# Nanobody substitutions against an ArsC/Spx/MgsR family protein

The target was an ArsC/Spx/MgsR family protein from Alphaproteobacteria, and the sequence used may represent one domain of it. The binder was a nanobody (VHH) of 120 residues. All structures and binding effects described here came from prediction, and none was measured in a laboratory.

Target sequence: MALTLWHNPRCSKSRAAMKLLDDRGAAYSTRLYLKEPPSAEEVMGLANRIGRPVSEIVRTKEKAYGELGLAAADDAALALAIAENPILLERPILDDGVRAVIGRPPENIIALL

Starting nanobody: EVQLVESGGGLVQPGGSLRLSCTTSTSISDLAAMGWYRQAPGKQRELVASIFINGFANYADSMKGRFTISRDNARNTVFLEMNNLTTEDTAVYYCNAKELRRGGRIDDYWGQGTQVTVSS

Modelled complex:
Amino acid sequence: MALTLWHNPRCSKSRAAMKLLDDRGAAYSTRLYLKEPPSAEEVMGLANRIGRPVSEIVRTKEKAYGELGLAAADDAALALAIAENPILLERPILDDGVRAVIGRPPENIIALL
Amino acid sequence: EVQLVESGGGLVQPGGSLRLSCTTSTSISDLAAMGWYRQAPGKQRELVASIFINGFANYADSMKGRFTISRDNARNTVFLEMNNLTTEDTAVYYCNAKELRRGGRIDDYWGQGTQVTVSS
């Protein structure tokens, strides 16, 4: 199974997750989602593989969350909003195409290894 | 402005089936998503199913396997096939359309609703 790390290099937890993968000798690819934004479909798929609603993979403290009124948004609207404003996506996420895990704390990603 | 007209609601016995239709005033291919929501007496409006412009369909967990959302772009219509209905499915069903605006804003449009009543 191919591992993808959904990664923001400016995020310390995302860097810690990458270090954990490197230390374990894991083979993985990196998705720099701020430069290559997910589609709404990809966001829905991540939520499904994590087993949580989209509302639990959105960063509610981002400026865009308040500006777009996302507190009242349903999952479909949240997925569309994340696709248009990828800073809203919670990170890191380790994704093997079948399951996914939010790395908060970063060691949670070990569940997929 | 997007106008939505629902049809297909009514009274049905438990175990029965209904097909809801929603026709839009705007080309369906210009909408980011369409969906069905429902509101039972005393409850909050909840998602039933949605379909994105790329064809991806999303269902609330309790509807999985019983309900199917589909679209006909040529007729600007979205359908909800509802099977194995129970009294817990009694609600007003609302069609929803989502339009993606500049700056990432999502505008929601709602139909007036169609009543579905499951009763023996």

The site on the target was mostly helical. It included A40, E41, M44, G45 and N48 along one stretch, L68 further on, and A76, A77, A79, L80, A81 and E84 along another stretch, with D74 and N85 in loops. It thus combined a nonpolar surface of alanine, methionine and leucine with several acidic side chains.

In the starting model, the nanobody's CDR2 used F52, N54, F56 and N58 to meet the region around target E41 and M44. Its CDR3 placed K98, L100 and I106 along the helix carrying target L80, which A32 of CDR1 also touched. Target D74 formed a salt bridge with binder K98 and a hydrogen bond with framework Y37, and lay close to the similarly charged binder D108.

Residues are numbered sequentially along each chain, without an antibody numbering scheme. Each candidate was made from the best design so far, called the incumbent, and compared with it.

## Candidate 1: A33F and I106L

The pairing of A33F in CDR1 with I106L in CDR3 was predicted to bind far more weakly than the starting design. Binder A33 had only grazed target L80, while I106 had packed against target A77 and L80. The candidate yielded no reliable pose, so its new contacts could not be read. Phenylalanine adds considerable bulk, and leucine moves the side-chain branch away from the backbone. Either could have disturbed the fit around target L80, and neither was carried forward.

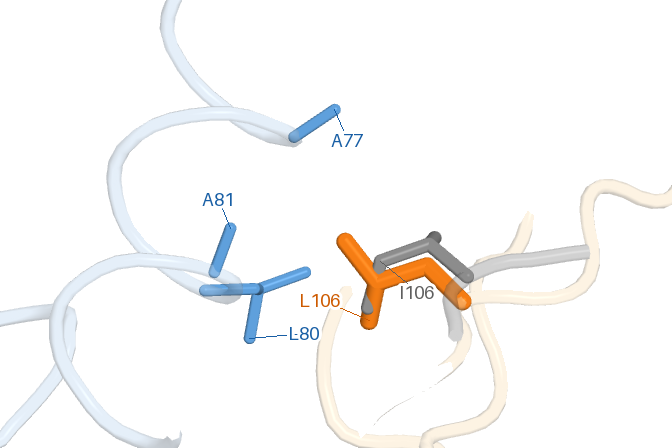
I106L is shown beside target A77, L80 and A81, with the old side chain in gray, the new one in orange and target residues in blue. Each close-up shows one of several predicted models, with close polar atoms joined by dashes; the text counts only contacts that most of the models share.

## Candidate 2: L100F and G104Q

With L100F and G104Q, both in CDR3, the nanobody was predicted to bind more weakly. Binder L100 had rested against target E84, and G104 had made glancing contact with target L68, E84 and N85. The model could not place the candidate with confidence. Both substitutions added volume near target E84, so crowding was a possible cause, although their effects could not be separated. The starting design remained the incumbent.

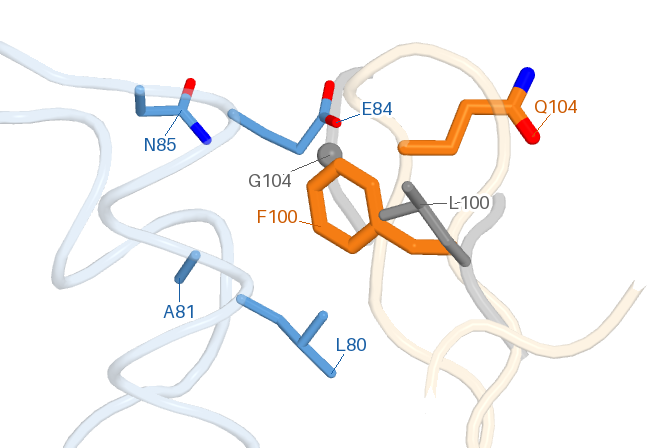
L100F and G104Q are shown with target L80, A81, E84 and N85.

## Candidate 3: N58V

N58V in CDR2 weakened predicted binding and was dropped. The binder's asparagine had packed against target M44, and no dependable pose emerged with valine. A hydrophobic residue might seem a natural partner for methionine, but valine branches close to the backbone and lacks the flat, polar amide. The result suggested that this position needed more than nonpolar character.

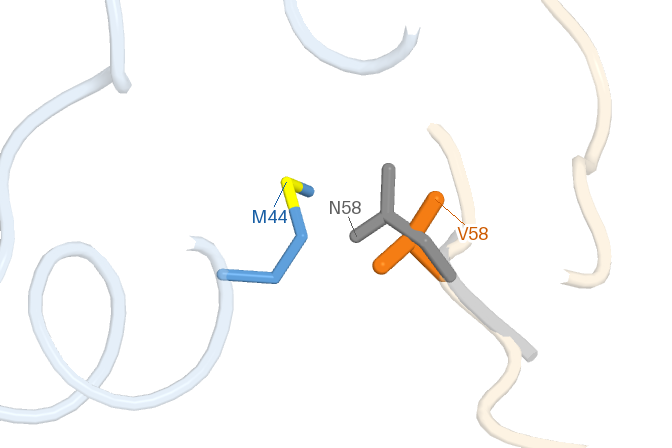
N58V is shown next to target M44.

## Candidate 4: F56Y

The candidate carrying F56Y in CDR2 was predicted to bind more tightly and became the incumbent. Binder F56 had packed against target E41 and M44, and tyrosine kept those contacts. It preserved the aromatic face while adding a hydroxyl, which may have suited a position where nonpolar surface met polar groups and solvent. No new hydrogen bond appeared, however, so the contacts did not identify the source of the gain.

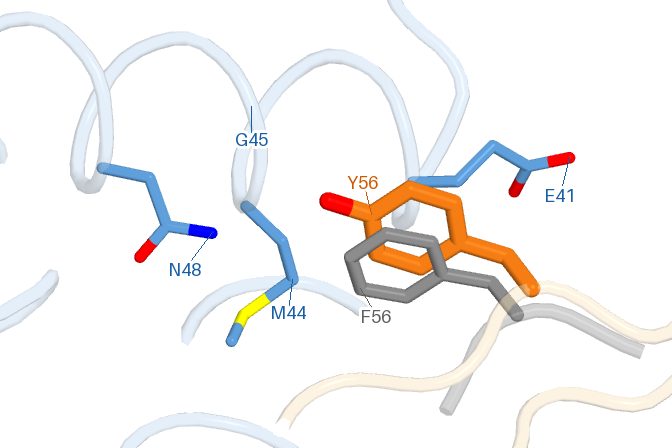
F56Y is shown with target E41, M44, G45 and N48.

## Candidate 5: R105K

Predicted binding was essentially unchanged by R105K in CDR3. The binder's arginine had only brushed target L68, and lysine did the same. Both residues are long, flexible and positively charged, and the exchange suggested that arginine's guanidinium group had no special role here. The incumbent kept R105.

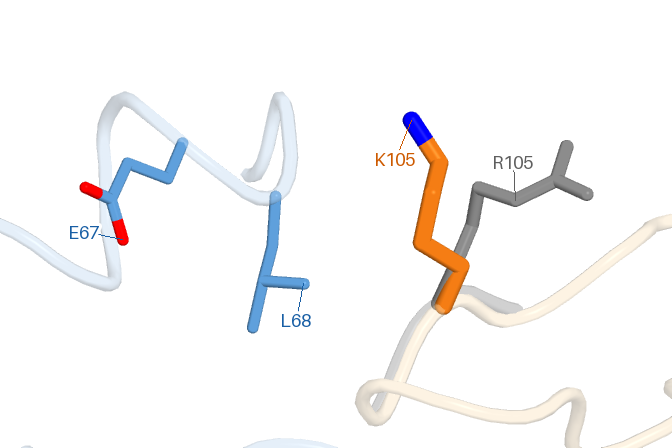
R105K is shown near target E67 and L68.

## Candidate 6: G104S

G104S in CDR3 was predicted to make binding much weaker. Binder G104 had lain at the margin of target L68, E84 and N85, and with serine the complex had no trustworthy pose. Such a large effect from so small a side chain suggested that the loop needed either the space glycine leaves or the backbone angles it permits. It also meant that the loss of glycine could have been enough to account for candidate 2. G104 was retained.

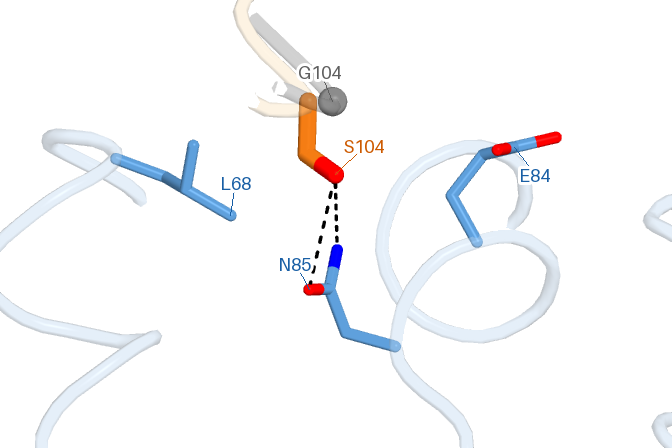
G104S is shown with target L68, E84 and N85.

## Candidate 7: R105N

After R105N in CDR3, the nanobody was expected to bind far more weakly than the incumbent. The slight contact between binder R105 and target L68 gave way to an uncertain pose, and that contact alone hardly explained the loss. Unlike lysine, asparagine is short and holds its polar group near the backbone, where it may have altered the shape of the loop. The substitution was discarded.

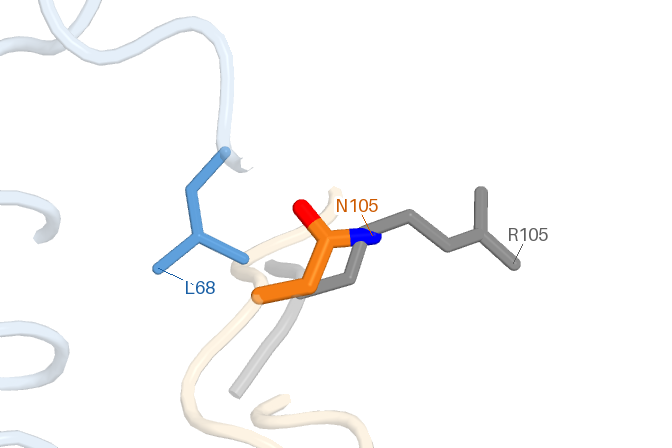
R105N is shown near target L68, with the variant laid onto the earlier design's pose.

## Candidate 8: L100H and G104Y

Combining L100H and G104Y in CDR3 gave much weaker predicted binding. Binder L100 had packed on target E84, with G104 lightly touching target L68, E84 and N85, but the candidate could not be positioned reliably. Tyrosine placed a large ring where even serine had been poorly tolerated. Because the glycine was again replaced, the result said little about histidine at position 100. The incumbent stood.

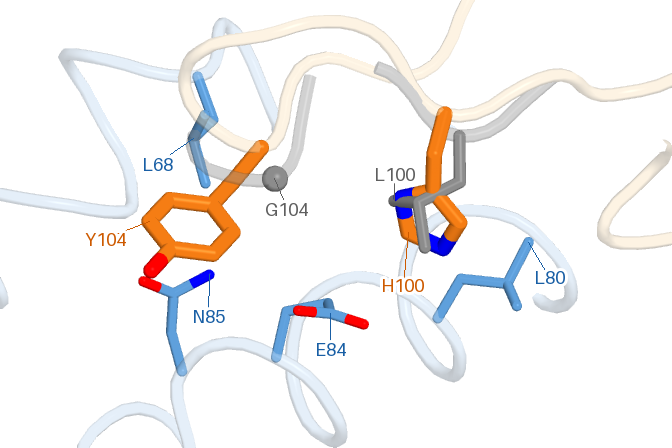
G104Y and L100H are shown with target L68, L80, E84 and N85.

## Candidate 9: F52L and Y56L

The CDR2 pair F52L and Y56L was predicted to bind far more weakly and was not kept. Binder F52 had bridged the site, touching target A40 and M44 on one side and A76 and L80 on the other, while Y56 had covered target E41 and M44. With leucines, no confident arrangement was found. Leucine is hydrophobic but lacks the breadth of a ring, so poorer coverage of the helices was a likely cause. The share due to each position remained unknown.

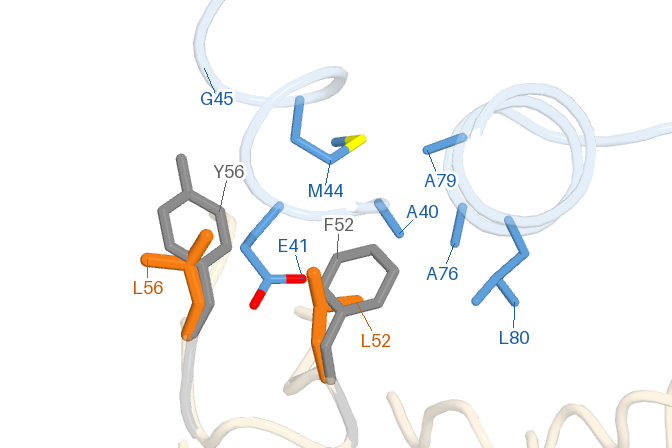
F52L and Y56L are shown with target A40, E41, M44, G45, A76, A79 and L80, with the variant laid onto the earlier design's pose.

## Candidate 10: N58R

Much weaker binding was predicted for N58R in CDR2. Binder N58 had packed against target M44, and the arginine variant had no reliable pose. Although the site was acidic, a long, positively charged side chain may have fitted poorly beside methionine. Together with N58V, this pointed to a preference for the compact, neutral amide, which stayed in the incumbent.

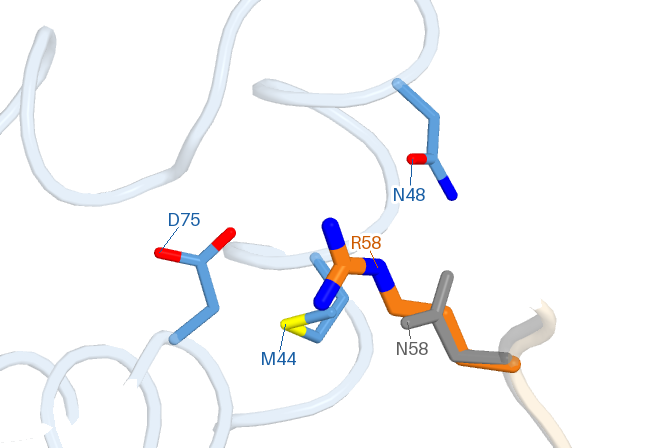
N58R is shown with target M44, N48 and D75, with the variant laid onto the earlier design's pose.

## Candidate 11: N54G

N54G in CDR2 was predicted to bind more tightly, making it the new incumbent. Binder N54 had hydrogen-bonded to target E41 and packed against it. Glycine gave up the packing but formed a hydrogen bond to E41 through its backbone. Removing the side chain may have let the turn settle more comfortably around the glutamate, as backbone NH groups are good partners for a carboxylate.

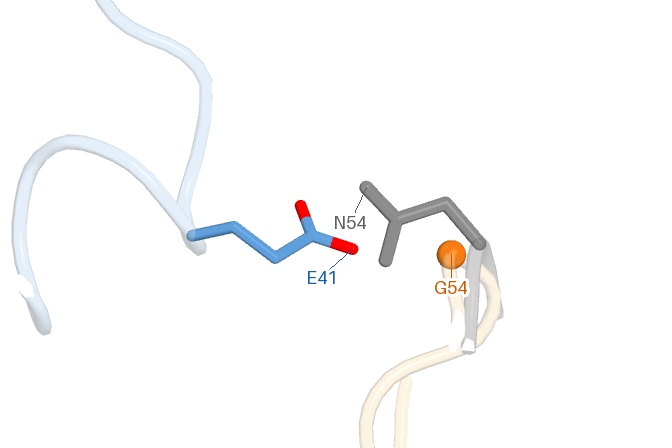
N54G is shown beside target E41.

## Candidate 12: I53D

With I53D in CDR2, predicted binding became tighter, and the substitution was carried forward. Binder I53 had scarcely touched target E41, whereas aspartate brought a negative charge close to it. Like charges should repel, so the contacts did not explain the gain. A small polar residue may simply have suited this turn better than isoleucine, by enough to outweigh the repulsion.

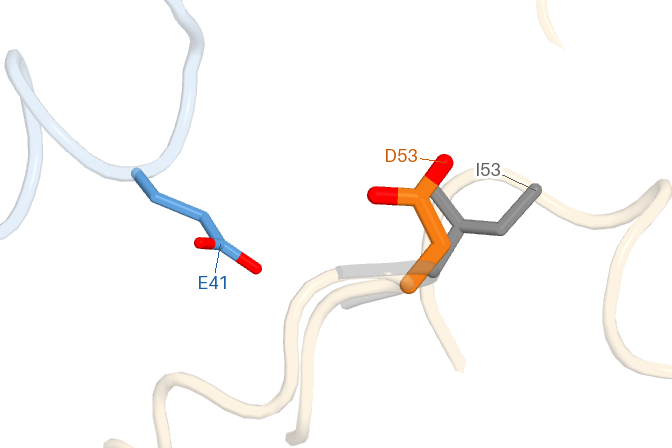
I53D is shown beside target E41.

## Candidate 13: D30S

D30S in CDR1 left predicted binding about where it was. Neither the binder's aspartate nor the serine made a consistent contact with the target. Removing a negative charge away from the interface evidently mattered little, even against an acidic site, and the incumbent kept D30.

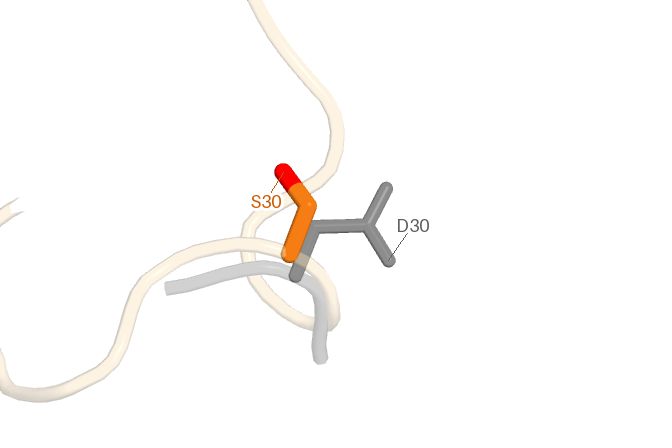
D30S is shown with no target residue close enough to be drawn.

## Candidate 14: Y56V

The model predicted that Y56V in CDR2 would bind much more weakly. In the incumbent, binder Y56 packed against target E41 and M44 and by now also made a backbone hydrogen bond to E41. Valine kept the packing on E41 but lost both that bond and the contact with M44. Elsewhere, binder Y37 gained packing on target D74, and binder I106 on target A81, without making up for the loss. This single substitution supported the inference that position 56 needed a ring's reach, and tyrosine stayed.

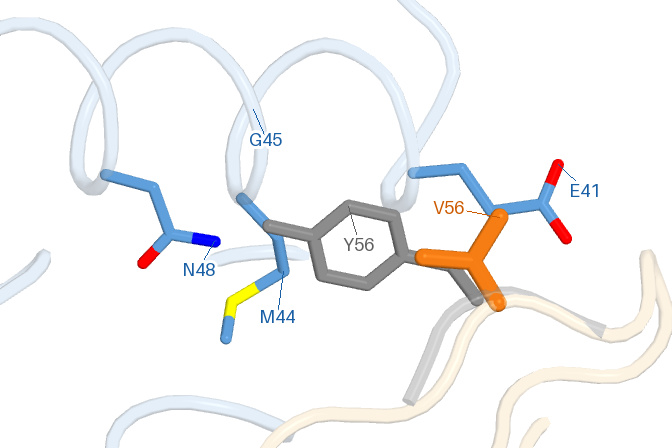
Y56V is shown with target E41, M44, G45 and N48.

## Candidate 15: D53N and I106V

Together, D53N in CDR2 and I106V in CDR3 were predicted to bind more tightly, and both entered the incumbent. Asparagine kept the size and polarity of binder D53 while removing its charge, leaving only a faint contact with target E41. Valine packed against target A77 and L80 as isoleucine had, retaining the branch near the backbone with one carbon fewer. Relief of repulsion and a neater fit were both plausible, but neither substitution was tested alone.

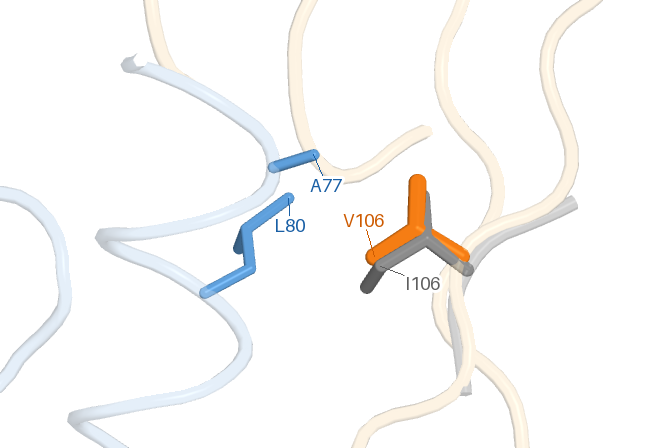
I106V is shown against target A77 and L80.

## Candidate 16: R105Y

R105Y in CDR3 was predicted to bind about as tightly as the incumbent, which was retained. Tyrosine packed against target L68, where binder R105 had merely grazed it, yet the closer contact brought no clear benefit. The result suggested that a positive charge was dispensable here. Arginine, lysine and tyrosine all have sizeable side chains with a nonpolar portion, which may have set them apart from asparagine.

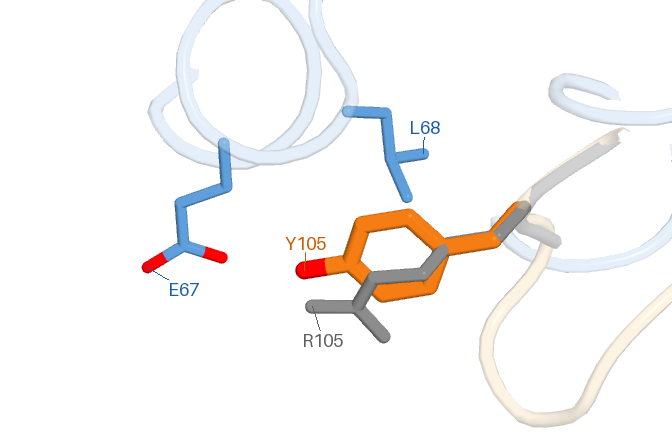
R105Y is shown near target E67 and L68.

## Candidate 17: R105Q and V106L

For R105Q with V106L, both in CDR3, predicted binding was far weaker. Glutamine packed on target L68 more closely than arginine had, and leucine, like valine, touched target A77 and L80. Nearby, however, a backbone hydrogen bond that the incumbent made from binder G103 to target N85 disappeared, suggesting that the loop had shifted. Leucine at position 106 had also been present in candidate 1, which made it suspect, but it was never isolated. Neither substitution was kept.

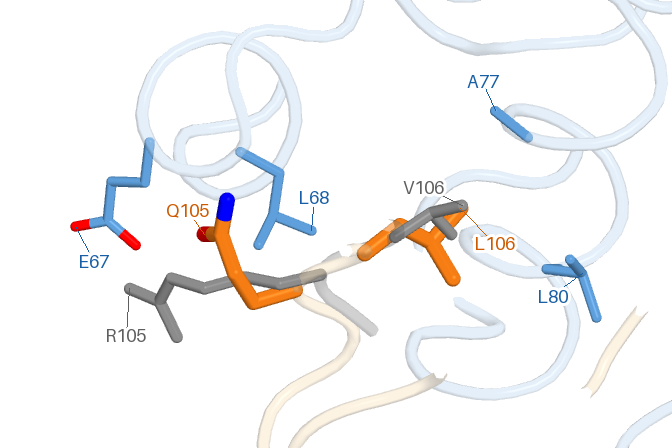
V106L and R105Q are shown with target E67, L68, A77 and L80.

## Candidate 18: G103D

The nanobody with G103D in CDR3 was predicted to bind more weakly. Binder G103 had formed a backbone hydrogen bond to target N85, whereas aspartate lost that bond and only skimmed target L68. A side chain may have restricted the turn, and a negative charge may have been unwelcome near an acidic surface. The incumbent kept its glycine.

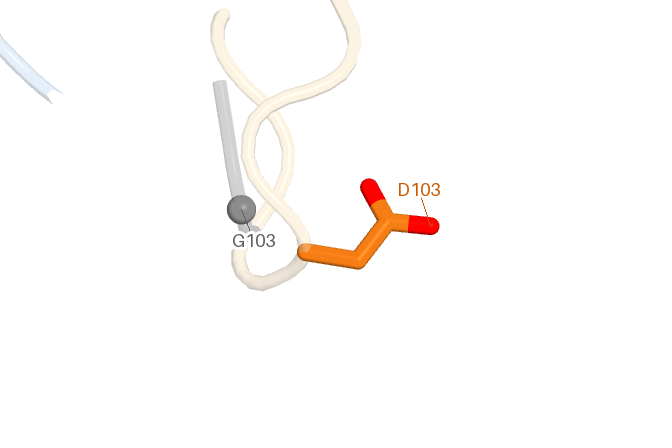
G103D is shown with no target residue close enough to be drawn.

## The final design

The best design overall was candidate 15, which differed from the start by I53N, N54G, F56Y and I106V. It was predicted to bind far more tightly than the starting nanobody, and its interface was modelled with confidence.

Final nanobody: EVQLVESGGGLVQPGGSLRLSCTTSTSISDLAAMGWYRQAPGKQRELVASIFNGGYANYADSMKGRFTISRDNARNTVFLEMNNLTTEDTAVYYCNAKELRRGGRVDDYWGQGTQVTVSS

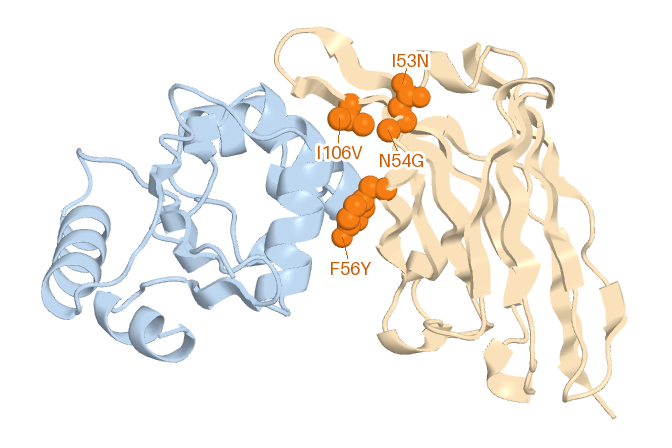
The whole final complex is shown with the target in pale blue, the binder in pale orange and the side chains that differ from the start as orange spheres.

## What the predictions favored at this site

The predictions favored aromatic coverage of the target's helices. In the final model, binder F52 spanned target A40, E41, M44, A76 and L80, while Y56 covered target E41, M44 and G45. Tyrosine was preferred to phenylalanine at position 56, and candidates that replaced its ring with an aliphatic side chain fared much worse. Beside target M44, binder N58 was preferred to both valine and arginine.

Target E41 was met by backbone hydrogen bonds from binder G54, G55 and Y56. Glycine was favored at position 54, and a small polar residue appeared to suit position 53. Target D74 was held by binder K98 and Y37, with D108 still nearby. These three binder positions were never varied, so their roles rested on the modelled contacts alone.

Along the target helix carrying A77, L80 and E84, the best design used binder A32, L100, V106 and the aliphatic part of K98. Valine or isoleucine looked safer than leucine at position 106, although that evidence came from paired substitutions. Position 105 accepted arginine, lysine or tyrosine, but asparagine was strongly disfavored. The predictions also favored keeping glycine at binder positions 103 and 104, near target N85, where every candidate that added a side chain was predicted to bind more weakly.